How can a small helical protein cover a surface that is both greasy and polar? The target, a bacterial restriction system protein with an Mrr-like N-terminal domain, posed that problem with a site where tryptophans, tyrosines and aliphatic side chains lay among amides, charges and backbone groups. Every binding verdict here rests on scoring the interface of a predicted structure, so neither structures nor outcomes were measured.

The target sequence was: MNRNDLPNILYDTLDQLGGKADIVSVCKYIWEHYQTQLEHSENLFYTWQYDIRWAATELRKLGKMESAKVSSRGIWKINNRS

The starting minibinder, 92 residues long, was: SKKIKKLIKEAKKLEKIIEKAEKKAKKSNKPSDEDYRVLILLAKPFVKNVKYFLEQIEKKGGKLSESDLKNIDFMFLLLEEYIKLLEEYLSQ

The binder faced the target with its second and third helices. Each variant carried a mutation in the binder and was made from, and compared with, the current lead, initially the starting design.

Glu81→Gly, in helix 3, left the ranking about where it was. The glutamate had rested against target Val24, which glycine hardly reached. Binder Tyr82 picked up contact with that valine, perhaps compensating, and the starting design remained the lead.

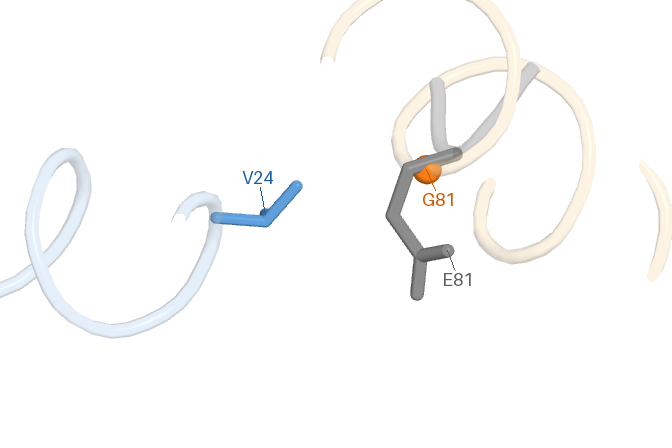
Glu81→Gly is shown beside target Val24, with the old side chain gray, the new one orange and target residues blue. The close-ups each come from a single predicted structure, whose polar contacts are dashed; the description keeps to bonds found in a majority of the models.

Phe46→His, in helix 2, was also about level by the score and was set aside. Packing against target Gln49 gave way to packing and a hydrogen bond with target Tyr50, apparently an even trade between rings.

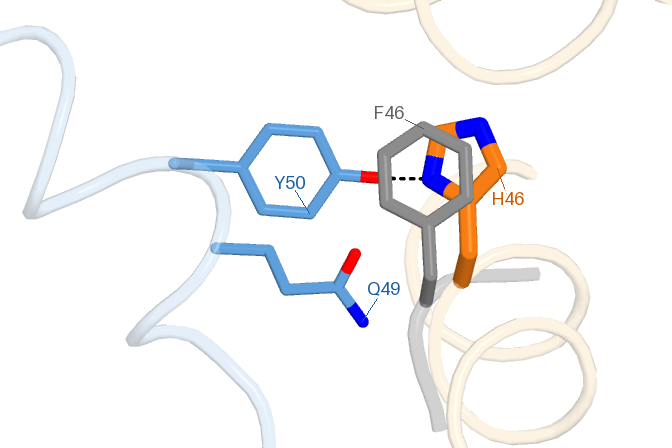
Phe46→His is shown with target Gln49 and Tyr50.

For Asn49→Gln, a turn further along, the predicted effect was neutral. The longer amide kept contact with target Thr47 and extended to Tyr50, but the extra reach brought no clear benefit, and asparagine stayed.

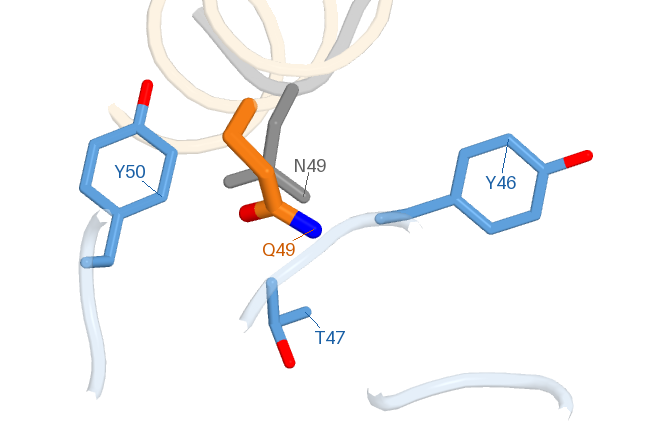
Asn49→Gln appears with target Tyr46, Thr47 and Tyr50.

Asp35→Gln, early in helix 2, ranked about the same and was not kept. The aspartate had sat near the like charge of target Glu32, whereas glutamine merely brushed target Lys28. That repulsion seems to have cost little.

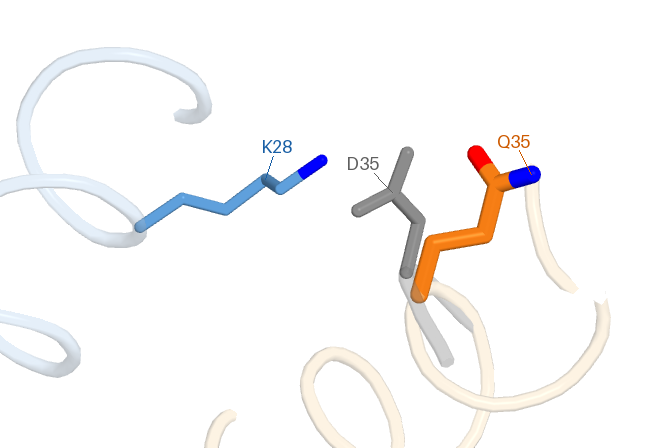
Asp35→Gln is drawn next to target Lys28.

Lys70→Trp, in helix 3, was predicted to impair binding and was dropped. Lysine had only grazed target Arg53, yet with tryptophan the model could not place the binder reliably. The bulky ring may have been hard to accommodate, though the old contact explained little.

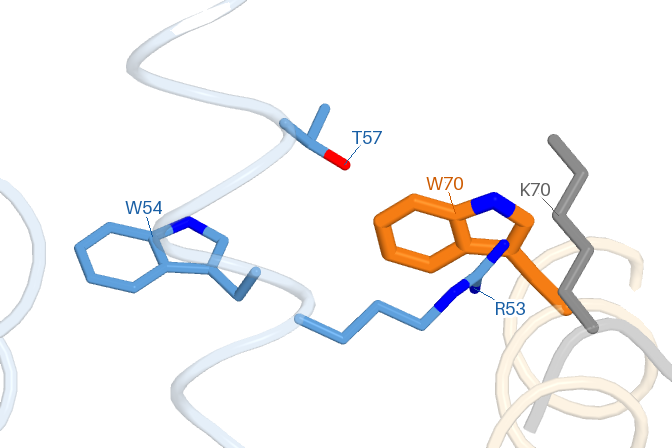
Lys70→Trp is shown with target Arg53, Trp54 and Thr57.

Leu42→Gln, in helix 2, was far inferior by the score. Leucine had nestled among target Cys27, Lys28, Trp31, Trp48 and Gln49, with its backbone hydrogen-bonded to Gln49. The variant had no dependable bound arrangement, plausibly because a polar amide suited this largely nonpolar pocket poorly. Leucine stayed.

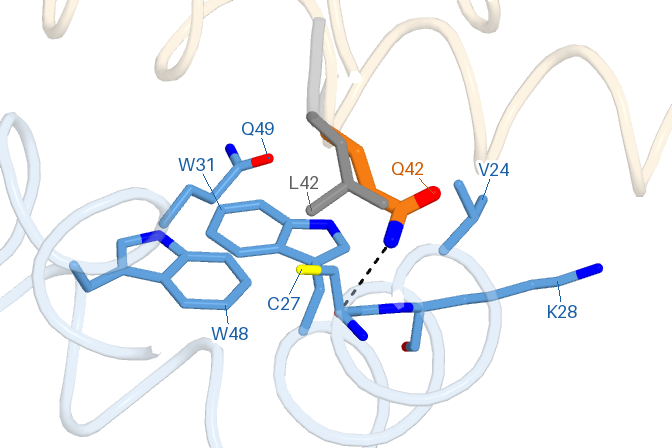
Leu42→Gln appears among target Val24, Cys27, Lys28, Trp31, Trp48 and Gln49.

Leu77→Tyr, in helix 3, ranked better and became the current lead. Tyrosine lay against the same target residues as leucine, namely Ile23, Arg73 and Gly74, while binder Asp73 gained a salt bridge to target Arg73. A flat ring may cover an arginine and a neighboring glycine better than a branched chain does, and the salt bridge may have helped too.

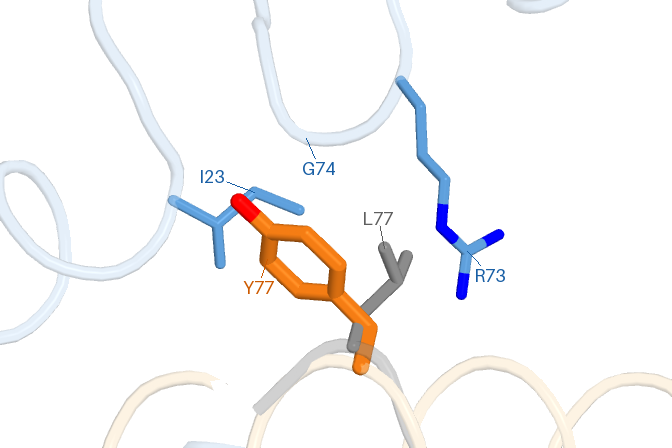
Leu77→Tyr is drawn with target Ile23, Arg73 and Gly74.

On that background, Glu81→Arg made no appreciable difference to predicted binding and was left behind. Arginine preserved the contact with target Val24 and added a salt bridge to target Asp22. Since glutamate, glycine and arginine all fared alike, this position probably contributed little.

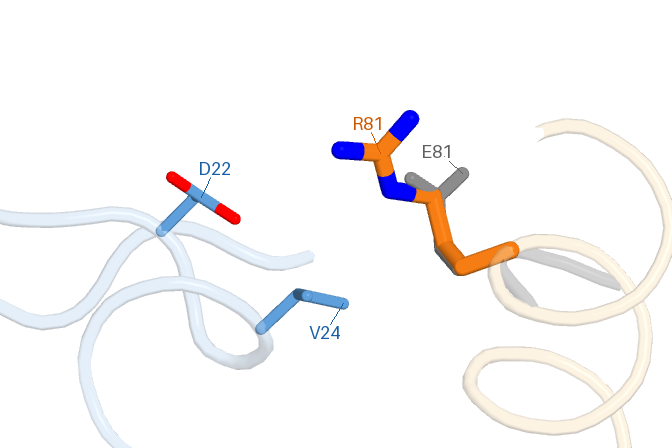
Glu81→Arg is shown beside target Asp22 and Val24.

Leu78→Val, also in helix 3, made the design far less likely to bind, by the model, and was rejected. Leucine had made only glancing contact with target Ile23, Val24 and Gln49, but shortening it left the binder's placement uncertain. Such light contacts did not explain so large a loss. Leucine may have supported the binder's own helices, a role less suited to valine with its branch near the backbone.

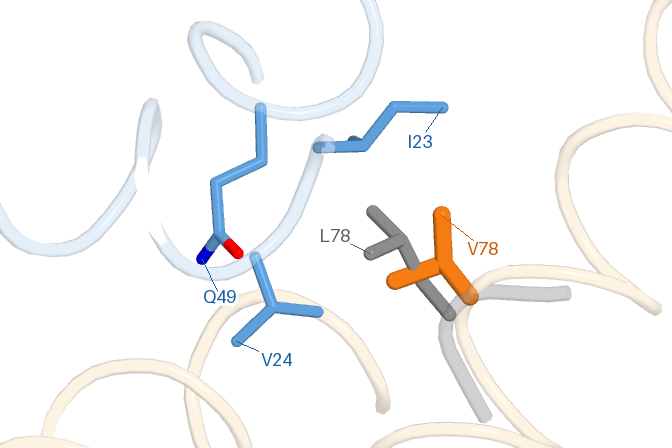
Leu78→Val appears with target Ile23, Val24 and Gln49.

Leu78→Pro likewise ranked far worse and was discarded. Again, leucine's light contacts gave way to a complex that could not be modelled with confidence. Proline tends to disrupt helices, so both replacements were consistent with a structural role for leucine.

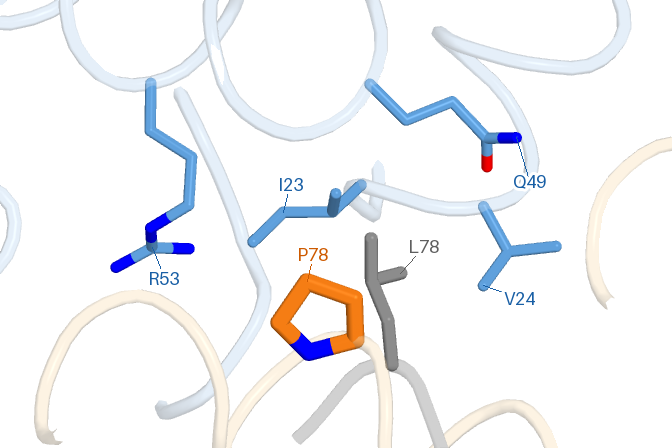
Leu78→Pro is drawn with target Ile23, Val24, Gln49 and Arg53.

Back in helix 2, the predicted effect of Phe46→Ser was negative, so phenylalanine stayed. Serine's backbone hydrogen-bonded to target Tyr50, but the ring's packing against target Gln49 disappeared, as did the salt bridge from binder Asp73. Given that histidine had been tolerated, the position seemed to need a side chain with the bulk of a ring.

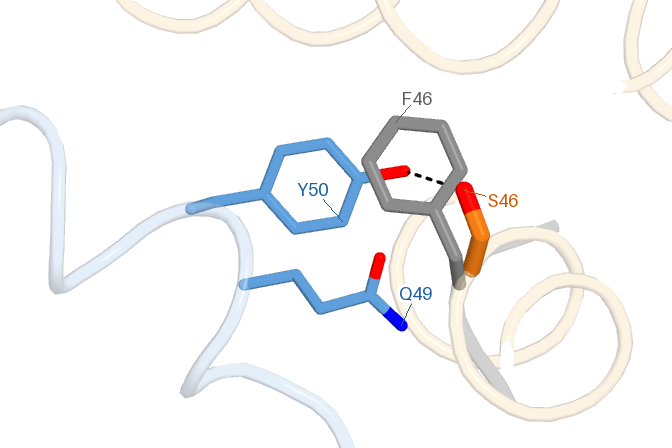
Phe46→Ser is shown beside target Gln49 and Tyr50.

Phe74→Arg, in helix 3, was predicted to impair binding severely and was not retained. Phenylalanine had fitted against target Ile23, Arg53 and Trp76, and with arginine no trustworthy complex emerged. The likely difficulty was losing aromatic packing while bringing a positive charge close to target Arg53.

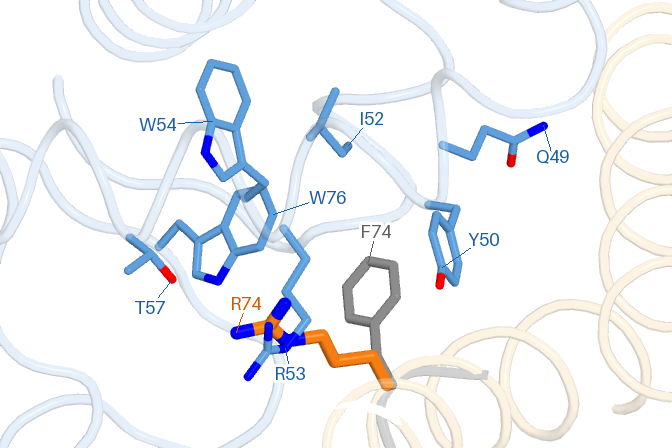
Phe74→Arg is overlaid on the earlier design's pose, with target Gln49, Tyr50, Ile52, Arg53, Trp54, Thr57 and Trp76.

Leu41→Ser, in helix 2, was far superior by the score and joined Tyr77 in the current lead. Leucine had simply leaned on target Trp31, whereas serine hydrogen-bonded to it through both side chain and backbone. Nearby, binder Pro45 gained contact with Trp31, binder Val38 met target Lys28 and Glu32, and binder Leu39 lost its packing against Lys28. Tryptophan offers a polar NH as well as a greasy face, and a small hydroxyl side chain may have used that polarity while letting the helix settle differently.

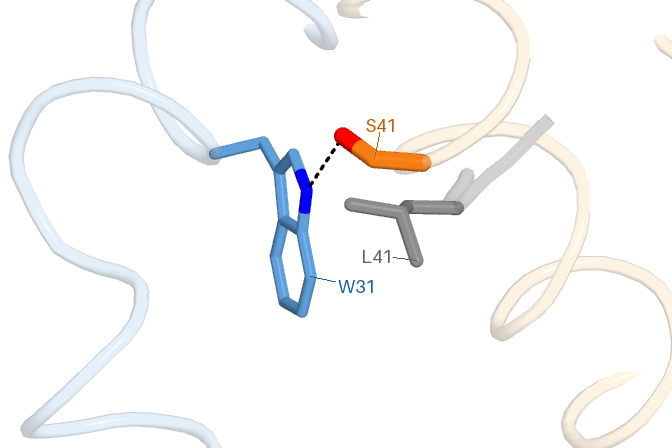
Leu41→Ser appears next to target Trp31.

Leu39→Ile, in the same helix, ranked worse and was dropped. Leucine had scarcely reached target Val24, while isoleucine packed against target Lys28. However, binder Ser41 exchanged its hydrogen bonds to Trp31 for plain contact, and binder Val38 left target Glu32. A local gain had apparently disturbed a more useful arrangement.

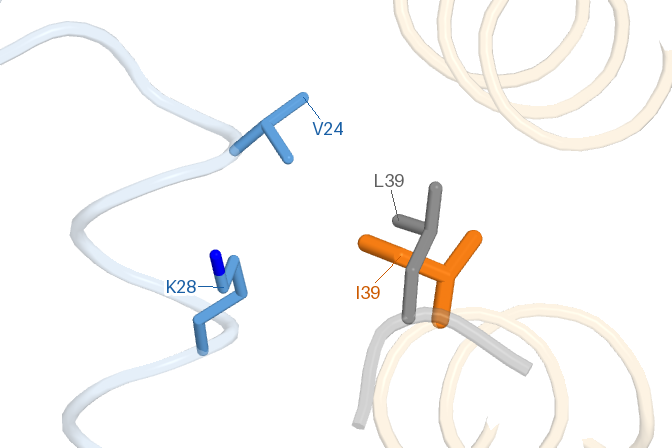
Leu39→Ile is drawn with target Val24 and Lys28.

With Tyr52→Gln, further along helix 2, the model judged binding less likely, and tyrosine was retained. Its ring had covered target Tyr46 and Thr47, whereas glutamine only skimmed target Asn43 and Tyr46. The hydrogen bonds from binder Ser41 to Trp31 vanished here too, so either loss could have contributed.

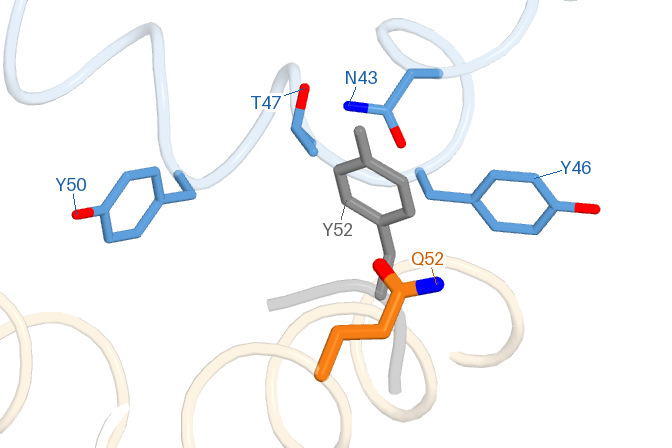
Tyr52→Gln is shown with target Asn43, Tyr46, Thr47 and Tyr50.

Asn71→Ile, in helix 3, roughly tied with the current lead and did not replace it. Isoleucine kept the packing against target Tyr50 but gave up the hydrogen bond to target Arg53. That bond was perhaps dispensable, or offset by the salt bridge that formed between binder Asp73 and target Arg73.

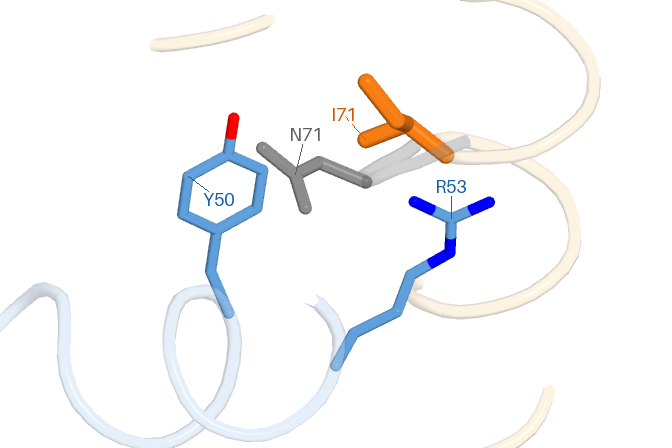
Asn71→Ile appears beside target Tyr50 and Arg53.

Pro45→Asn, in helix 2, was predicted to improve binding and was carried forward. Proline had rested against target Trp31 and Phe45. Asparagine kept the Trp31 contact and hydrogen-bonded to target Trp48, Gln49 and the backbone of Phe45. Binder Lys48 also met target Tyr46, and binder Asn49 bonded to the backbone of target Thr47. An amide can both donate and accept hydrogen bonds, which probably suited this loop, although removing proline from a helix may also have helped.

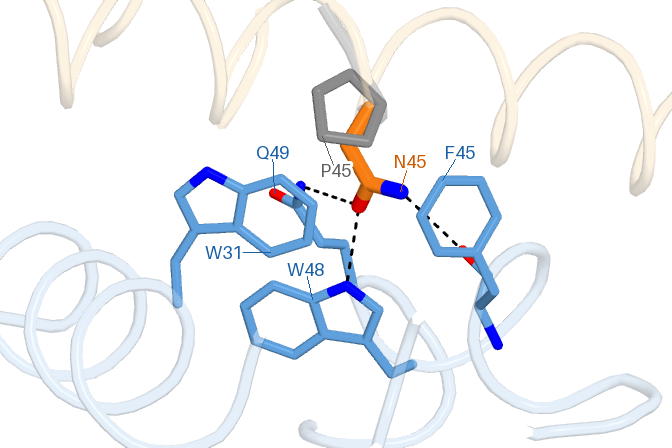
Pro45→Asn is drawn among target Trp31, Phe45, Trp48 and Gln49.

For Phe74→Ile, the predicted effect was strongly negative, and the lead was unchanged. The ring had by now engaged target Ile23, Tyr50, Ile52, Arg53 and Trp76, of which isoleucine retained only Arg53. Together with the arginine variant, this suggested that the pocket needed the breadth of an aromatic ring, and that hydrophobicity alone was insufficient.

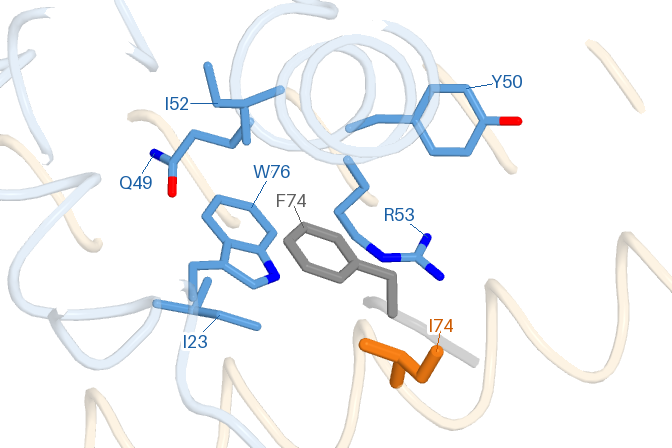
Phe74→Ile is shown with target Ile23, Gln49, Tyr50, Ile52, Arg53 and Trp76.

The best design overall therefore carried Leu41→Ser/Pro45→Asn/Leu77→Tyr. It ranked far better than the start, and its interface was predicted with confidence.

Its sequence was: SKKIKKLIKEAKKLEKIIEKAEKKAKKSNKPSDEDYRVLISLAKNFVKNVKYFLEQIEKKGGKLSESDLKNIDFMFYLLEEYIKLLEEYLSQ

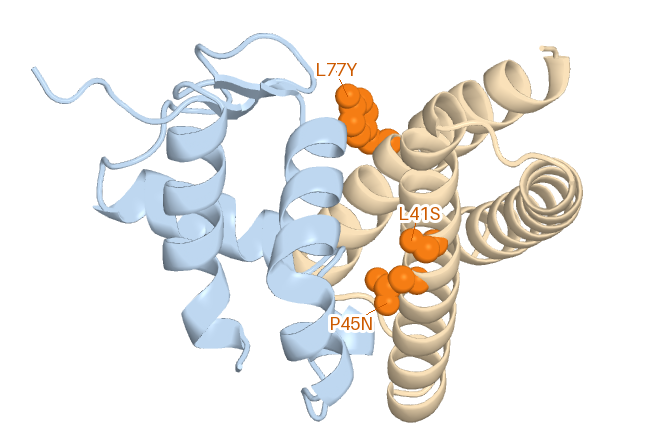
The whole final complex is shown with the target pale blue, the binder pale orange and the side chains that differ from the start as orange spheres.

So what did this target want from a binder? The predictions favored well-fitted nonpolar anchors: Leu42 among target Cys27, Lys28, Trp31 and Trp48, and Phe74 in the pocket around target Ile23, Ile52 and Trp76, with Leu78 preserved despite its modest contacts. Around these they favored rings, with Tyr77 against target Ile23 and Gly74, Tyr52 over target Tyr46 and Thr47, and phenylalanine or histidine at binder position 46. Beside the target's Trp31 and Trp48, they preferred small hydrogen-bonding side chains, Ser41 and Asn45.

Binder positions 35, 49, 71 and 81 tolerated the replacements tried, with no clear reward for adding a salt bridge at 81 or removing a like charge at 35. The predictions argued against polar or charged anchors, smaller substitutes for Phe74 or Leu78, losing the rings at 46 and 52, tryptophan at 70, and even a conservative change such as isoleucine at 39 when it unsettled the hydrogen bonding to target Trp31.